# Mutating an antibody Fv against a MoaF-like domain-containing protein

Target, MoaF-like domain-containing protein: MTAPLPGFAGHTYLFQVDNGAAFRNAYSADGTRLRWEGLGESAGQWDDVALHVAEVGPQLYFVSWTESSGLTVSHVMDLAKLTVRAFWTYEGEGGRVGELHTGTLEQVV

Starting Fv, numbered sequentially along each chain: VH: QVELVQSGAEVKKPGESLKISCKGSGYTSDFYYDGWVRQAPGKGLEWMGEILLDHSIIEYSPSFQGQVTISADKSISTAYLQWSSLKASDTAMYYCARSSLEVFDEVYWGQGTLVTVSS VL: DIALTQPASVSGSPGQSITISCTGTSSDDKDFDFVSWYQQHPGKAPKLMIYEVSKRPSGVSNRFSGSKSGNTASLTISGLQAEDEADYYCSSGAFFRIIDVFGGGTKLTVL

All structures and mutation effects described here are computed predictions, not measurements.

## 1. What does light-chain K30E do in CDR-L1?

Result: The mutant is a poorer predicted binder than the start, which remains the working design. Light-chain Lys30 rests against target Trp46, hydrogen-bonds to its backbone and forms a salt bridge with target Asp47. With glutamate, the Fv cannot be placed reliably, perhaps because an attractive charge pair becomes a repulsive one.

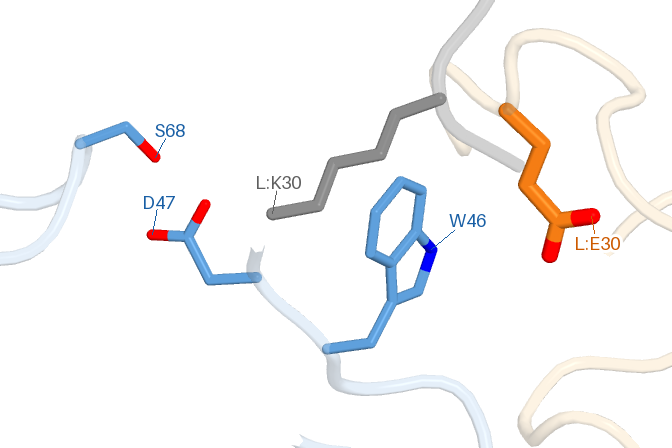
Light-chain K30E is overlaid on the earlier pose, with the old side chain gray, the new one orange, and target Trp46, Asp47 and Ser68 blue. In every panel, a dashed line is a polar contact in that particular model; the description keeps to bonds found in a majority of the models.

## 2. How does heavy-chain D34I fare in CDR-H1?

Result: This mutation is predicted to be beneficial and joins the working design. Neither side chain touches the target consistently. Elsewhere, heavy-chain Phe104 leaves target Arg24, while target Trp46 loses its hydrogen bond from light-chain Lys30 and its packing with light-chain Phe34. The contacts do not explain the gain.

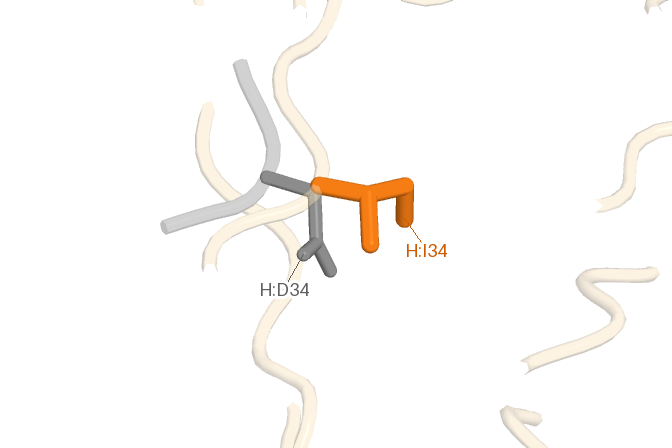
Heavy-chain D34I is shown with no target residue near enough to draw.

## 3. What follows from heavy-chain L52V in CDR-H2?

Result: The mutant is a far poorer predicted binder and is set aside. Heavy-chain Leu52 only grazes target Leu14, yet the shorter, beta-branched valine leaves the binding mode uncertain. So faint a contact does not account for so large a loss.

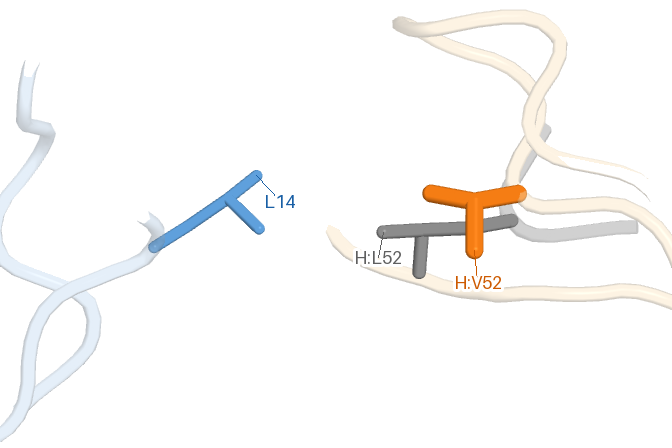
Heavy-chain L52V is superimposed on the earlier pose beside target Leu14.

## 4. What is the effect of heavy-chain E102R in CDR-H3?

Result: It is predicted to be strongly deleterious, so glutamate stays. Heavy-chain Glu102 forms a salt bridge with target Arg24 and lies against target Val108 and Val109. The mutant yields no dependable complex, suggesting that a bulkier side chain without the negative charge suits this spot badly.

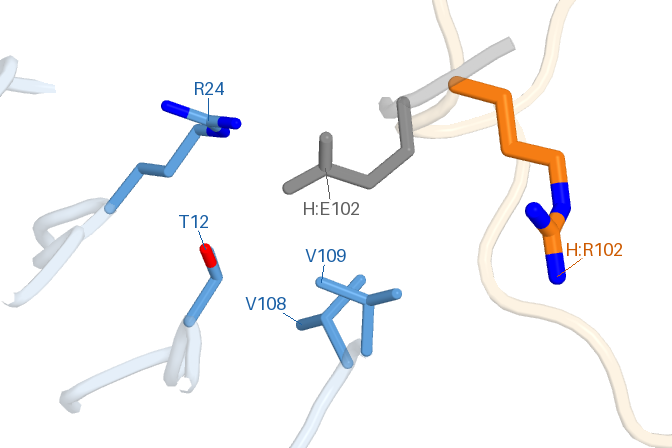
Heavy-chain E102R is laid over the earlier pose among target Thr12, Arg24, Val108 and Val109.

## 5. What happens with heavy-chain D30K in CDR-H1?

Result: A better predicted binder emerges and becomes the working design. Heavy-chain Asp30 holds a negative charge near target Glu106, whereas lysine forms a salt bridge with it. Turning repulsion into attraction is the likely benefit. Heavy-chain Phe31 also gains contact with target Gln107, while heavy-chain Ile57 loses target Ala22.

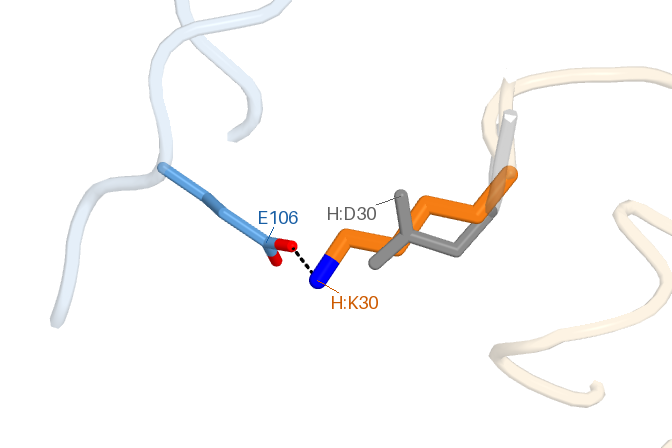
Heavy-chain D30K appears with target Glu106.

## 6. How does CDR-H3 respond to heavy-chain E102F?

Result: The mutant is a much poorer predicted binder and is dropped. In the working design, heavy-chain Glu102 sits against target Val108 and Val109. Phenylalanine might seem a natural partner for valines, but no reliable binding mode is found. As with arginine, added bulk or the missing carboxylate may be responsible.

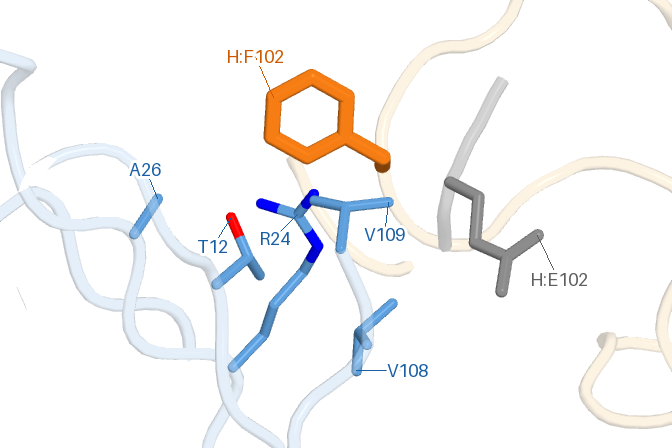
Heavy-chain E102F is overlaid on the earlier pose near target Arg24, Val108 and Val109.

## 7. What does heavy-chain K30Y change in CDR-H1?

Result: The mutation is predicted to be deleterious, and lysine is kept. Tyrosine replaces the salt bridge to target Glu106 with a hydrogen bond, and heavy-chain Glu102 loses touch with target Val109. The target's carboxylate seems to prefer a positive partner to either a neutral donor or another acid.

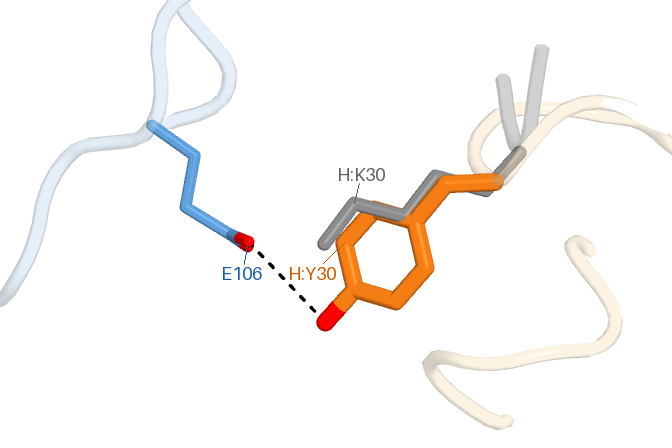
Heavy-chain K30Y is drawn beside target Glu106.

## 8. What does light-chain K30E do in the present working design?

Result: This time it is predicted to be neutral, and it is not adopted. Light-chain Lys30 now merely leans on target Trp46, and glutamate makes no lasting contact. The salt bridge and hydrogen bond of the starting design are already absent, which may be why the same mutation costs less here.

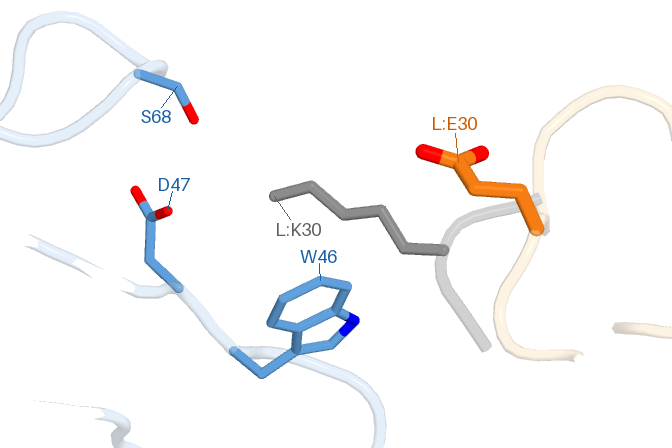
Light-chain K30E is shown with target Trp46, Asp47 and Ser68.

## 9. How does heavy-chain F31H fare in CDR-H1?

Result: Histidine gives a far poorer predicted binder, so phenylalanine remains. Heavy-chain Phe31 covers target Leu14, Glu106, Gln107 and Val108, all in strands, while the mutant's placement is uncertain. A smaller, more polar ring is probably a poor match for the leucine and valine in this patch.

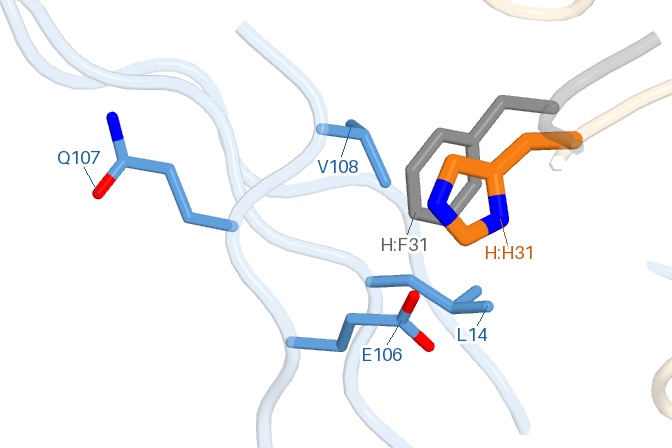
Heavy-chain F31H appears among target Leu14, Glu106, Gln107 and Val108.

## 10. What comes of light-chain F96W in CDR-L3?

Result: The exchange is predicted to be neutral, leaving the working design unchanged. Both rings lie against target Arg24, and a backbone hydrogen bond to target Glu37 gives way to packing. Light-chain Phe95 picks up target Trp46 as heavy-chain Phe31 releases target Gln107, so gains and losses may cancel.

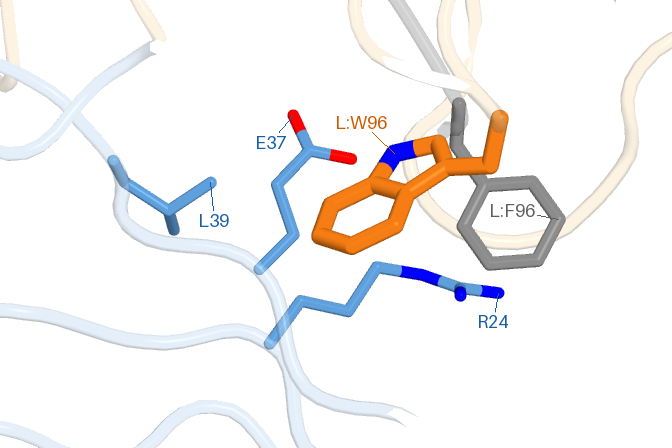
Light-chain F96W is drawn with target Arg24, Glu37 and Leu39.

## 11. What is the effect of heavy-chain F31S in CDR-H1?

Result: Serine is predicted to be strongly deleterious and is not kept. It removes the ring that spans target Leu14, Glu106, Gln107 and Val108, and no trustworthy complex is obtained. Together with the histidine mutant, this points to a need for a large nonpolar surface here.

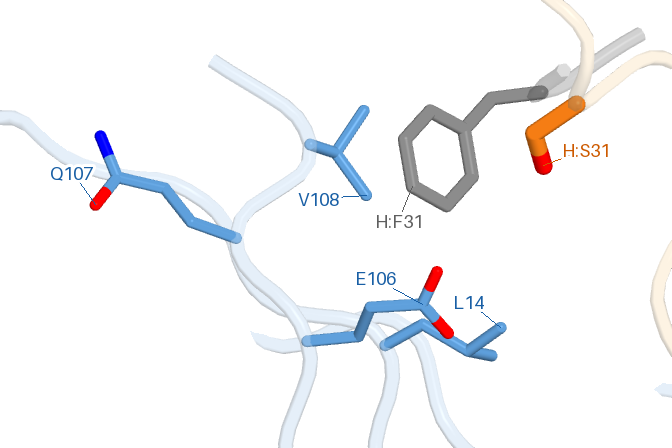
Heavy-chain F31S is superimposed on the earlier pose with target Leu14, Glu106, Gln107 and Val108.

## 12. What happens with heavy-chain Y33F in CDR-H1?

Result: The mutant is a better predicted binder and takes over as the working design. Either ring just brushes target Leu39, but heavy-chain Leu101 now also packs against that leucine, while heavy-chain Phe31 loses target Gln107. Removing the hydroxyl may let these nonpolar groups settle together more easily.

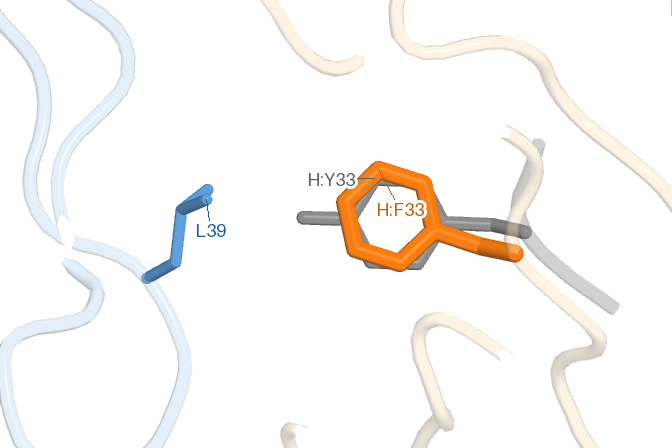
Heavy-chain Y33F is shown next to target Leu39.

## 13. How do heavy-chain F31Y/L101Q act together in CDR-H1 and CDR-H3?

Result: The pair is predicted to be strongly deleterious and is discarded. Heavy-chain Phe31 contacts target Glu106 and Val108. Heavy-chain Leu101 lies against target Arg24 and Leu39, with a backbone hydrogen bond to the arginine. The mutant has no well-defined binding mode. Both mutations add polarity where nonpolar packing seems useful, but neither can be blamed alone.

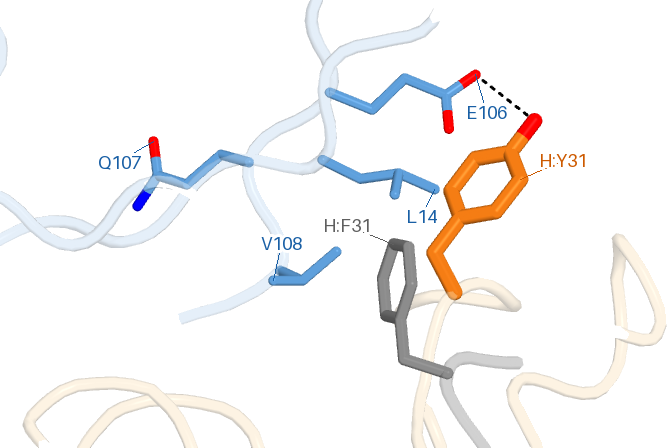
Heavy-chain F31Y appears with target Leu14, Glu106, Gln107 and Val108.

## 14. What does light-chain F96W do in this background?

Result: Again it is predicted to be neutral, and phenylalanine stays. Light-chain Phe96 touches only target Arg24. Tryptophan keeps that contact, reaches target Ala26 and Arg35, and makes a backbone hydrogen bond to target Glu37. A wider footprint need not mean stronger predicted binding.

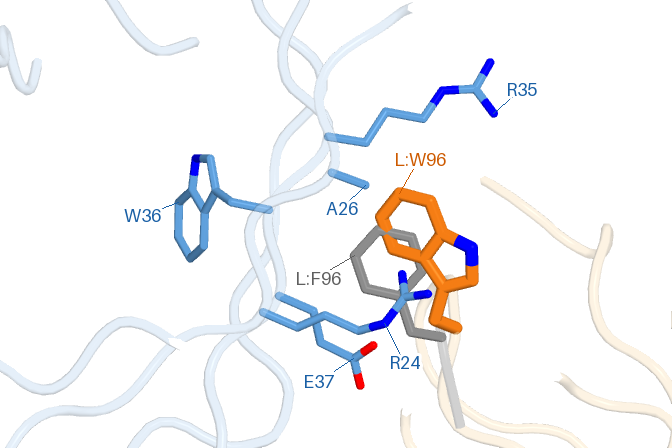
Light-chain F96W is drawn among target Arg24, Ala26, Arg35, Trp36 and Glu37.

## 15. What follows from heavy-chain F33A in CDR-H1?

Result: Alanine makes a much poorer predicted binder and is not carried forward. Heavy-chain Phe33 hardly reaches target Leu39, yet without its ring the Fv cannot be positioned with confidence. That contact explains little, so the ring may instead support the neighboring binding loops.

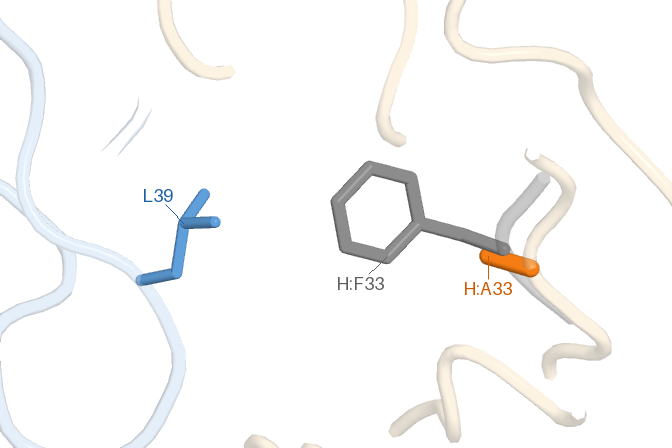
Heavy-chain F33A is shown beside target Leu39.

## 16. What comes of light-chain D33E/D100G in CDR-L1 and CDR-L3?

Result: The double mutant is a better predicted binder, and both mutations enter the working design. The longer light-chain Glu33 rests on target Trp46, where aspartate had no stable contact. Light-chain position 100 has none with either residue. Light-chain Lys30 gains backbone hydrogen bonding with target Trp46, and heavy-chain Phe104 returns to target Arg24. These contacts may underlie the gain, but the credit cannot be divided between the mutations.

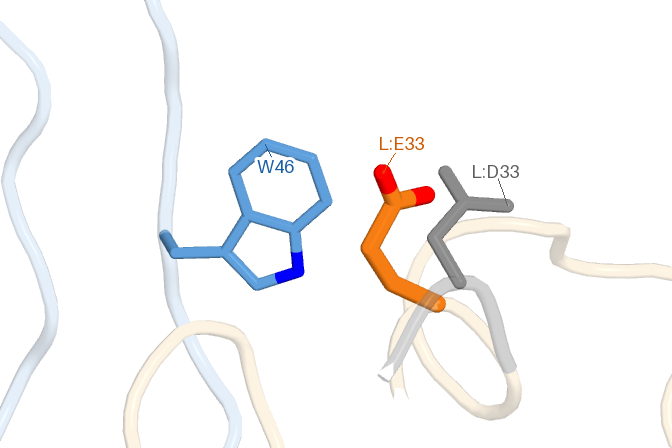
Light-chain D33E appears next to target Trp46.

## 17. How do heavy-chain F33H/L101E fare in CDR-H1 and CDR-H3?

Result: Together they are predicted to be strongly deleterious, so the working design stands. Heavy-chain His33 skims target Leu39, as phenylalanine does. Heavy-chain Glu101 forms a salt bridge with target Arg24 but gives up leucine's backbone hydrogen bond and its packing against target Arg24 and Leu39.

Heavy-chain Phe31 trades target Glu106 for Arg24, heavy-chain Glu102 loses target Val108, and light-chain Phe34 and Phe96 gain target Trp46 and Ala26, respectively. The new contacts apparently cannot offset the losses, though either mutation could be responsible.

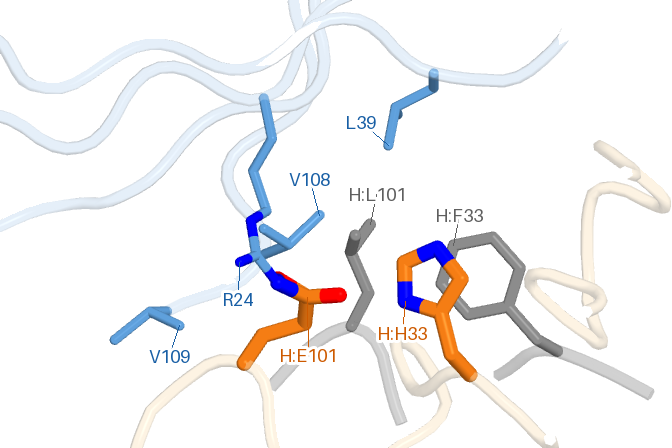
Heavy-chain F33H/L101E is drawn with target Arg24, Leu39, Val108 and Val109.

## The final design and its target

The best design overall is mutant 16, which carries heavy-chain D30K/Y33F/D34I and light-chain D33E/D100G. It is a far better predicted binder than the start, and its interface is modelled with confidence.

Final Fv: VH: QVELVQSGAEVKKPGESLKISCKGSGYTSKFYFIGWVRQAPGKGLEWMGEILLDHSIIEYSPSFQGQVTISADKSISTAYLQWSSLKASDTAMYYCARSSLEVFDEVYWGQGTLVTVSS VL: DIALTQPASVSGSPGQSITISCTGTSSDDKDFEFVSWYQQHPGKAPKLMIYEVSKRPSGVSNRFSGSKSGNTASLTISGLQAEDEADYYCSSGAFFRIIGVFGGGTKLTVL

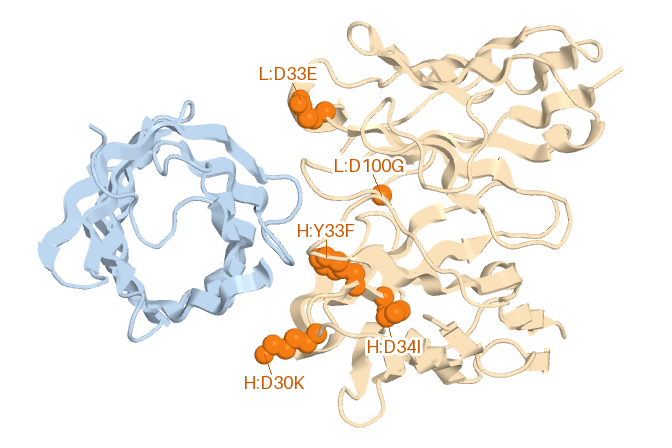
The whole final complex shows the target in pale blue, the Fv in pale orange and the side chains that differ from the start as orange spheres.

The predictions favor nonpolar heavy-chain packing with well-matched charges beside it. On that chain, this means Phe31 against target Glu106 and Val108, Lys30 paired with target Glu106, and Glu102 beside target Val108 and Val109. Heavy-chain Leu101 on target Arg24 and Leu39 probably belongs here too, although it is never mutated alone. Heavy-chain Phe33, Ile34 and Leu52 are preferred despite little or no direct contact.

On the light chain, Lys30 and Glu33 meet target Trp46, and the lysine seems to matter most when it also pairs with target Asp47. Light-chain position 96 accepts either phenylalanine or tryptophan against target Arg24.

In the heavy chain, the predictions argue against an acid or tyrosine at 30, small or polar residues at 31, shortening 33 or 52, and arginine or phenylalanine at 102.